Researcher: The surface this minibinder covers is a mostly helical patch, with adjoining loops, on the bacterial UPF0303 protein MODMU_2144.

The target sequence is: MSDFPALAELAAEEAELQLTRFTNDDAWALGSALVARGQAEQLPIAVEVSRNSHQLFHAALTGATPDNDQWIARKARTVHRFGHSSLAVGQRFREMGTTFEEGSGLDPELYAAHGGGFPLLVRDVGPVGVVVVSGLPQVEDHRMVVAALRDLVAQQA

The 87-residue starting binder is: SEEERLKHAEQIVGYGVKRIIKGFVEKGIEPNEESYKEGKKEVEKLLKEFAEFLGVSEEDLNLMLSLLEGLTFEEFKEKWEIVLKLP

Folding the sequences together gives this model.
């Protein structure tokens, strides 16, 4: 409970992290930055970037497992379904007094509202894709993605 | 199904009511006509924010709001008692 960012903070991240464009080169830059950080910090993560349903980047670092790919898919479905980060979706249910698992009515084998998935938001367009990290505690997965997106947004400015 | 939609809406409204009552209890507010009226307003706001954030259909939001409108003062007090017993 107290270890999760407030929904207002998570909503502010989405308002801040608006891209001007999202090309295949941008997907490579984003994914490569996450991989570079994961390698430098020896993080056992998997990373995926997609536009709509087209996979543009996927990498699994030392220590990642096929289970991480299932988590990526479940987080990505949640981001696609709701248009918000997977952590924000989970937090919305927690702030309502429940959990995503109890309150969403969605199949938990297909959807997960754990942190690490974030919509690729293009200014004046909306969500065009998803970036996902899996392998760390959920808030850490989320913050890793946010940090990388913040750098990409700054690069595009 | 319609039965699943109704049950899900009832669950969400119930969570919202308990959430707002818990906030009142924490502030030392007691269950009375004034807190009941204010509570329904706060739950309505919460349901609208929930629906907007998650992209809940207008039809489902209206179902939740209709269930909230039907909440009586006696039912509100019953839920208040449940909240007081929570750890």
């Amino acid at each position: 409970m107290s270890d999760f960012p407030a929904l207002a903070e998570l909503a502010a991240e989405e308002a801040e992290l608006q891209l001007t464009r999202f090309t295949n080169d941008d997907a490579w830059a984003l994914g490569s930055a996450l991989v570079a950080r994961g390698q430098a910090e020896q993080l056992p993560i998997a990373v995926e970037v997609s536009r709509n349903s087209h996979q543009l980047f996927h990498a699994a670092l030392t220590g990642a497992t096929p289970d991480n790919d299932q988590w990526i898919a479940r987080k990505a479905r949640t981001v696609h379904r709701f248009g918000h980060s997977s952590l924000a979706v989970g937090q919305r249910f927690r702030e309502m007094g429940t959990t995503f698992e109890e309150g969403s009515g969605l199949d938990p084998e297909l959807y997960a509202a754990h942190g690490g998935g974030f919509p690729l938001l293009v200014r004046d367009v909306g969500p065009v894709g998803v970036v996902v990290v899996s392998g760390l505690p959920q808030v850490e997965d989320h913050r890793m993605v946010v940090a990388a997106l913040r750098d990409l947004v700054a690069q595009q400015a | 199904s319609e039965e699943e939609r109704l049950k899900h809406a009832e669950q969400i409204v119930g969570y919202g009511v308990k959430r707002i009552i818990k906030g009142f209890v924490e502030k030392g507010i007691e269950p009375n006509e004034e807190s009941y009226k204010e509570g329904k307003k706060e739950v309505e706001k919460l349901l609208k924010e929930f629906a907007e954030f998650l992209g809940v259909s207008e039809e489902d939001l209206n179902l939740m709001l209709s269930l909230l409108e039907g909440l009586t003062f006696e039912e509100f007090k019953e839920k208040w008692e449940i909240v007081l017993k929570l750890p």

Modeller: All structures and outcomes here are computed, so each change in binding is a prediction rather than a measurement. Each trial is compared with the incumbent, the best design so far.

Researcher: Take F to R at position 53, in the binder's second helix. The phenylalanine rests against target L7, H84, A88 and R92, and its backbone hydrogen-bonds to H84.

Modeller: The mutation is predicted to impair binding severely. No reliable bound arrangement emerges, probably because a charged side chain suits neither the nonpolar contacts nor the nearby target R92.

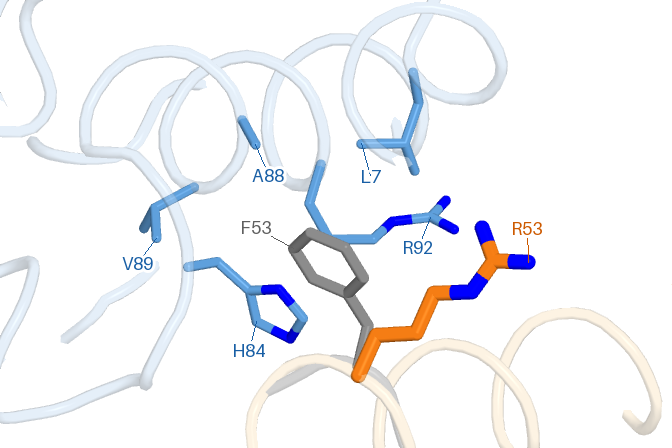
F to R at position 53, overlaid on the incumbent's pose, with the old side chain gray, the new one orange, and target L7, H84, A88 and R92 blue. Dashes in these pictures mark polar contacts in a single prediction; only those that persist from model to model count as bonds in the text.

Researcher: What about I to K at position 29, a binder loop residue with no lasting target contact?

Modeller: Predicted binding is essentially unchanged, and the incumbent stays. Lysine finds no steady partner either, consistent with a position outside the interface.

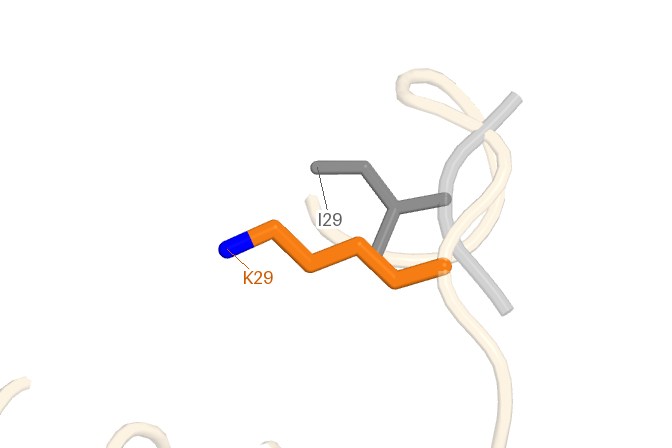
I to K at position 29, with no target residue near enough to draw.

Researcher: And G to N at position 55, another binder loop residue without a steady contact?

Modeller: This variant is predicted to bind far better and becomes the incumbent. The asparagine hydrogen-bonds to the backbone of target F82, which may anchor the loop.

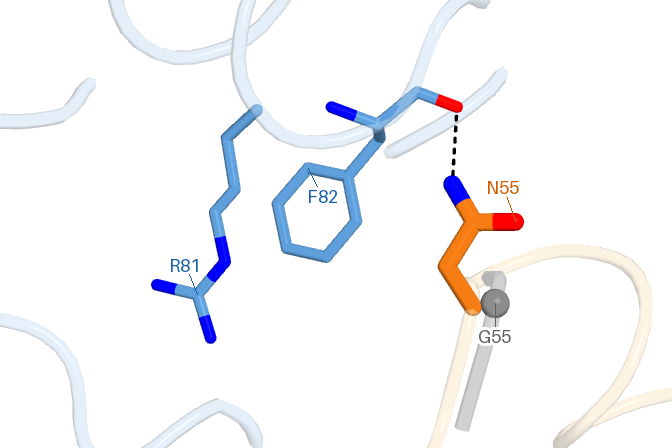
G to N at position 55, beside target R81 and F82.

Researcher: In the binder's first helix, H8 hydrogen-bonds to the backbone of target G103 and touches G103 and S104. What does H to L at position 8 do?

Modeller: It is predicted to impair binding. Leucine lies along target G103, S104 and G105, but that contact apparently cannot make up for the lost hydrogen bond.

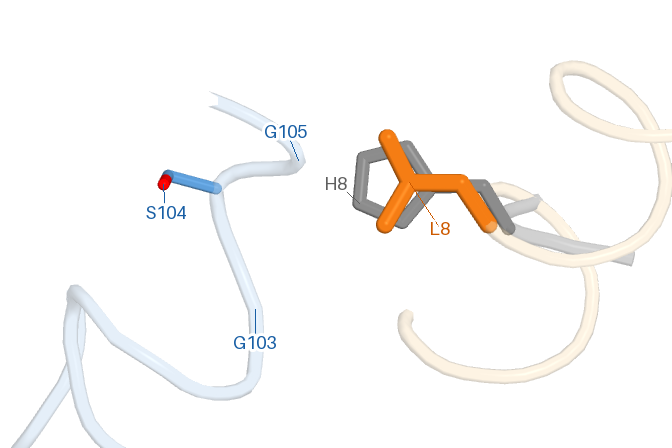
H to L at position 8, beside target G103, S104 and G105.

Researcher: With N55 in the binder, how does F to R at position 53 fare? The ring still meets target L7, H84, A88 and R92.

Modeller: Again the variant is predicted to bind far worse. Its placement is uncertain, which suggests that the loop's hydrogen bond cannot compensate for losing the ring.

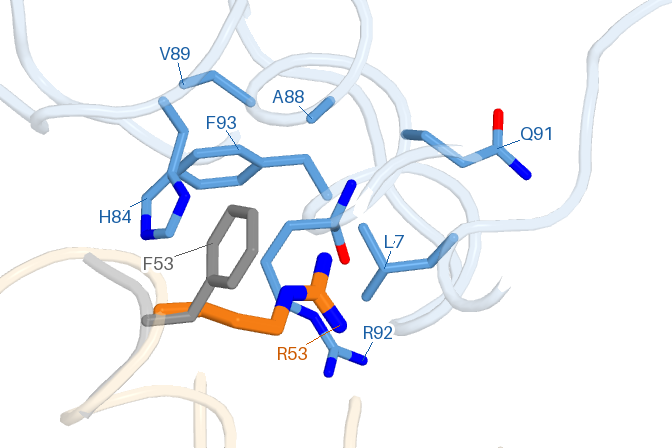
F to R at position 53, overlaid on the incumbent's pose near target L7, H84, A88 and R92.

Researcher: Next door in the second helix, binder L54 sits against target F82, R92 and F93. What of L to W at position 54?

Modeller: That is predicted to impair binding greatly, and no dependable complex results. Tryptophan may be too bulky for the space beside the two target phenylalanines.

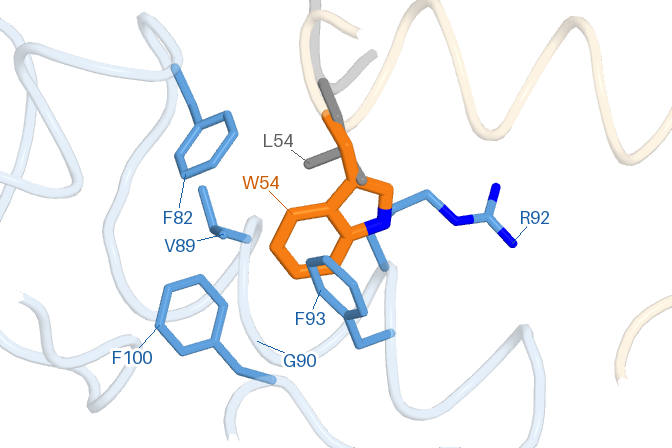
L to W at position 54, superimposed on the incumbent's pose among target F82, R92 and F93.

Researcher: And L to P at position 54, starting from those same contacts?

Modeller: It too is predicted to bind much worse, with no clear placement. Proline lacks both leucine's reach and a backbone amide hydrogen, so it could spoil the packing and distort the helix.

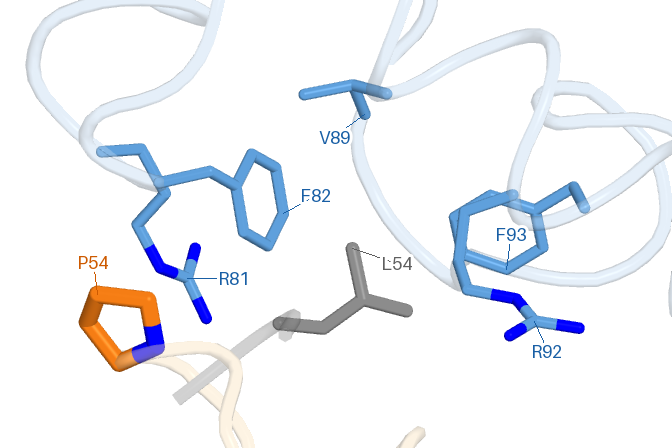
L to P at position 54, superimposed on the incumbent's pose near target F82, R92 and F93.

Researcher: How about H to E at position 8, replacing the histidine that bonds to target G103 and touches S104?

Modeller: The mutation is predicted to impair binding sharply. There are no trustworthy contacts to read, but charged glutamate cannot donate a hydrogen bond and would plausibly sit badly near backbone carbonyls.

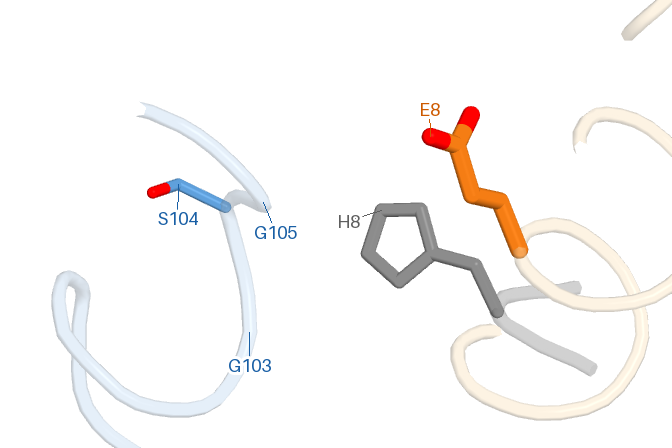
H to E at position 8, near target G103, S104 and G105.

Researcher: Binder N55 bonds to the backbone of target F82. What happens with N to D at position 55?

Modeller: The variant is predicted to bind far worse. Aspartate keeps no steady target contact. Its shape is almost the same, so the likely cause is trading the amide's hydrogen-bond donor for a negative charge.

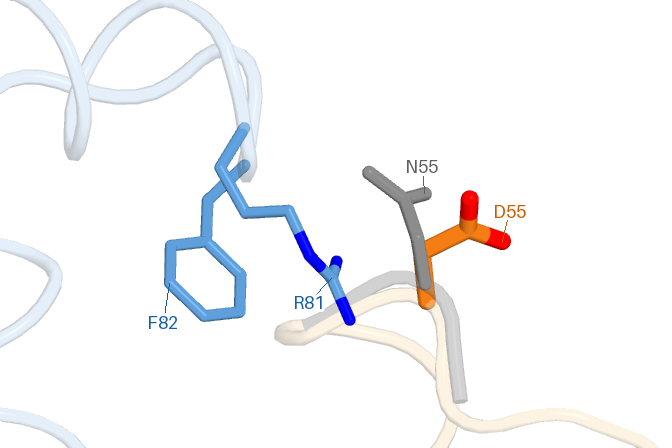
N to D at position 55, near target R81 and F82.

Researcher: Consider R to N at position 19, in the binder's first helix. The arginine leans on target E95 and hydrogen-bonds to its backbone.

Modeller: This is predicted to improve binding and is carried forward. Asparagine keeps the backbone bond and now nestles against target M96 and G97. A shorter side chain may fit more snugly and lose less freedom on binding.

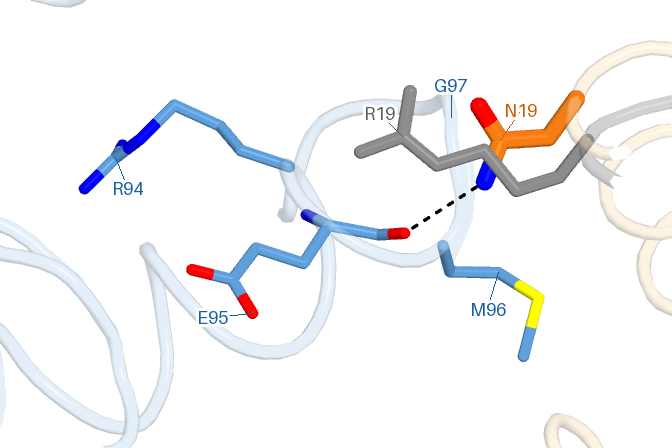
R to N at position 19, beside target E95, M96 and G97.

Researcher: In this incumbent, binder H8 has just its hydrogen bond to target G103. What about H to F at position 8?

Modeller: The variant is predicted to bind worse. Phenylalanine only grazes target G103 and S104, suggesting that histidine's polar nitrogens matter more than simply having a ring.

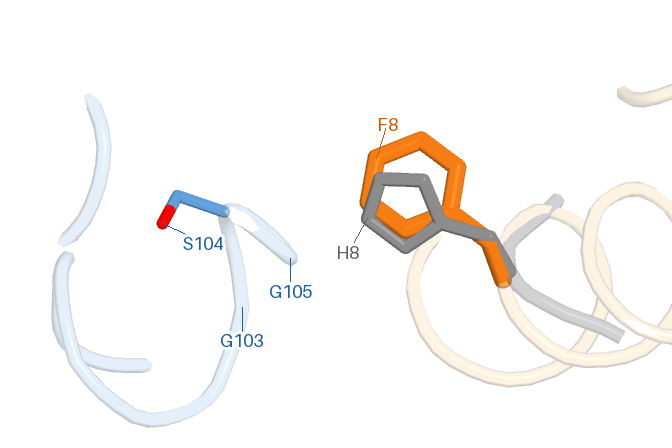
H to F at position 8, near target G103, S104 and G105.

Researcher: What follows from F to I at position 53, where the ring contacts target L7, H84, A88 and R92?

Modeller: It is predicted to impair binding heavily, leaving no convincing bound arrangement. Isoleucine is nonpolar, but its short, branched shape probably cannot cover the same surface.

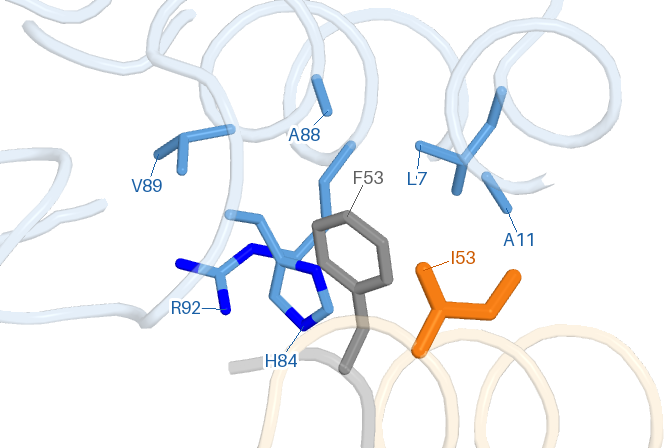
F to I at position 53, among target L7, H84, A88 and R92.

Researcher: And L to R at position 54, the leucine against target F82, R92 and F93?

Modeller: That variant is predicted to bind much worse and cannot be placed reliably. The mutation would presumably push a positive charge into a largely nonpolar site beside target R92.

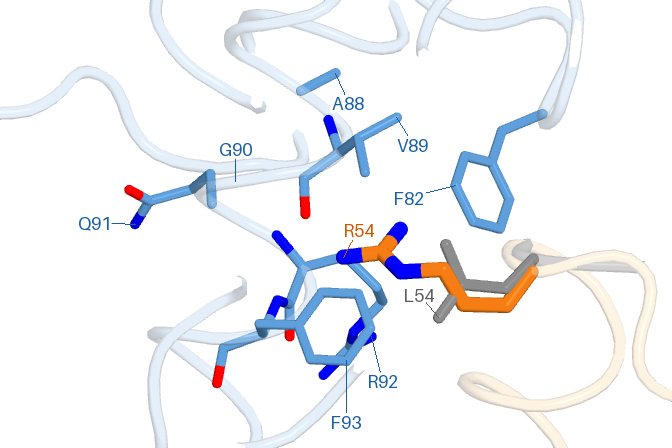
L to R at position 54, overlaid on the incumbent's pose among target F82, R92 and F93.

Researcher: Binder F50, in the second helix, touches target R92, F93 and M96. How does F to V at position 50 do?

Modeller: It is predicted to impair binding. Valine keeps target R92 and M96 but loses F93, probably for lack of reach. Elsewhere, binder I12 gains target M96 and binder F53 gains target V89, while binder N19 and L46 lose target G97 and M96 respectively.

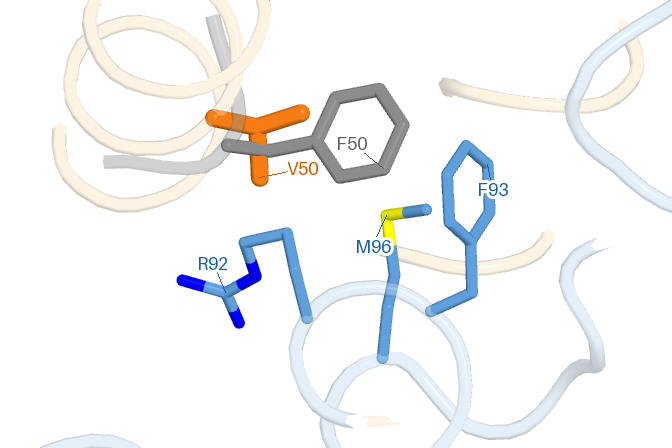
F to V at position 50, beside target R92, F93 and M96.

Researcher: What about I to L at position 12, where the binder's first helix rests on target G103?

Modeller: The variant is predicted to bind better and takes over as the incumbent. Leucine still touches G103, and binder L47 now reaches target M96. Leucine's greater helix preference or a subtle repacking could be responsible, though the contacts do not settle it.

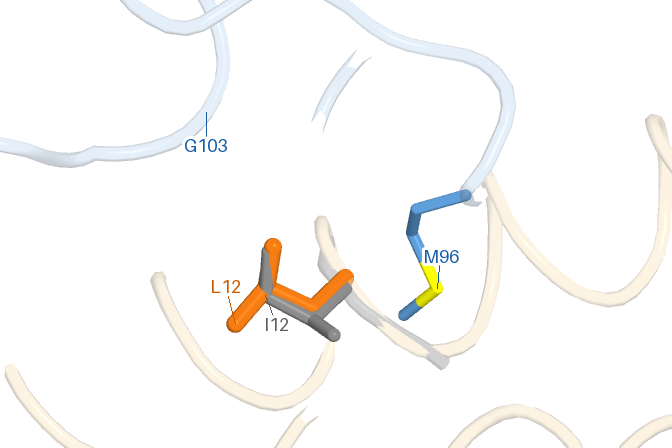
I to L at position 12, near target M96 and G103.

Researcher: And F to L at position 53, with the ring still against target L7, H84, A88 and R92?

Modeller: That is predicted to impair binding strongly, with no well-defined complex. Together with the arginine and isoleucine trials, this suggests the site needs a broad, flat ring.

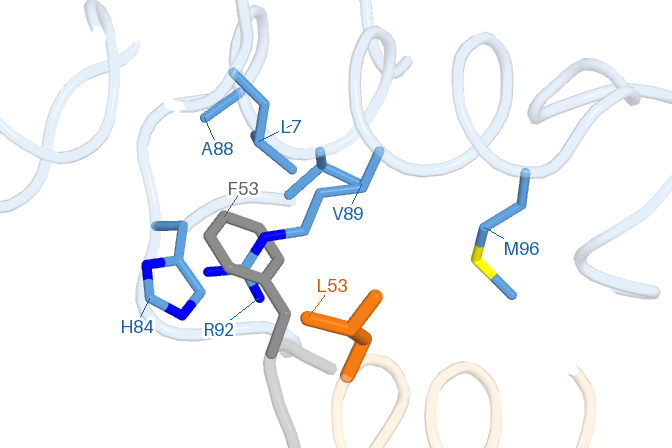
F to L at position 53, among target L7, H84, A88 and R92.

Researcher: Binder L46, in the second helix, touches target M96. What does L to F at position 46 give?

Modeller: A variant predicted to bind far worse. The ring touches target R92 and M96. Binder H8 gains packing against target G103, and binder L12 and Y15 reach target M96, while binder N19 and L47 lose target G97 and M96 respectively. The extra bulk may disturb the fit around the methionine, but the contacts alone do not explain so large a drop.

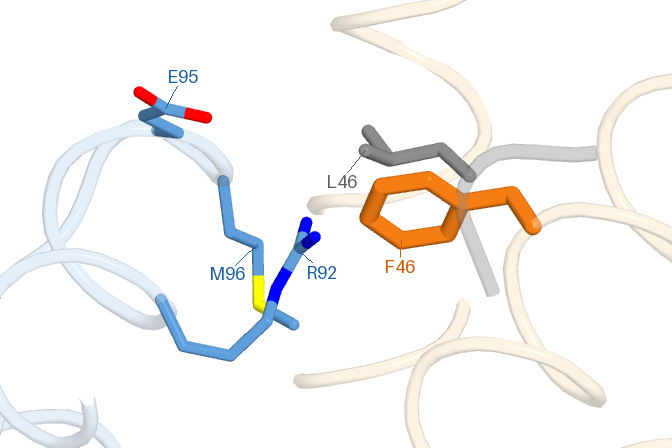
L to F at position 46, beside target R92, E95 and M96.

Researcher: Which design is best overall?

Modeller: The one combining G to N at position 55, R to N at position 19 and I to L at position 12. It is predicted to bind far better than the start, with a confidently modelled interface.

Its sequence is: SEEERLKHAEQLVGYGVKNIIKGFVEKGIEPNEESYKEGKKEVEKLLKEFAEFLNVSEEDLNLMLSLLEGLTFEEFKEKWEIVLKLP

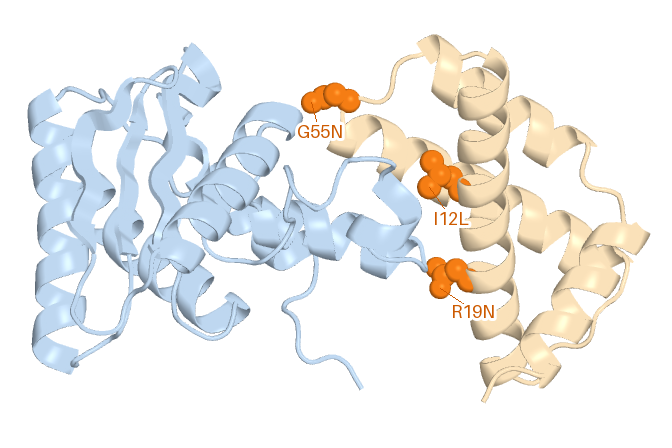
The whole final complex, with the target pale blue, the binder pale orange, and the binder's changed side chains L12, N19 and N55 as orange spheres.

Researcher: So what does this target want from a binder?

Modeller: The predictions favor a closely fitted nonpolar face on the binder's second helix. That means phenylalanine at 53 against target L7, H84, A88 and R92, leucine at 54 against target F82, R92 and F93, phenylalanine at 50 reaching target F93, and leucines at 46 and 47 on target M96. On the first helix, binder L12 and Y15 cover target G103 and T98.

Around that core, they favor polar side chains that can bond to the target's backbone, with histidine at 8 for target G103 and asparagine at 19 for target E95. Asparagine is also favored at 55, although its bond to target F82 is not a steady contact in the final model. They disfavor charge at binder positions 8, 53, 54 and 55, nonpolar replacements at 8, losing the rings at 50 and 53, extra bulk at 46 or 54, and proline at 54.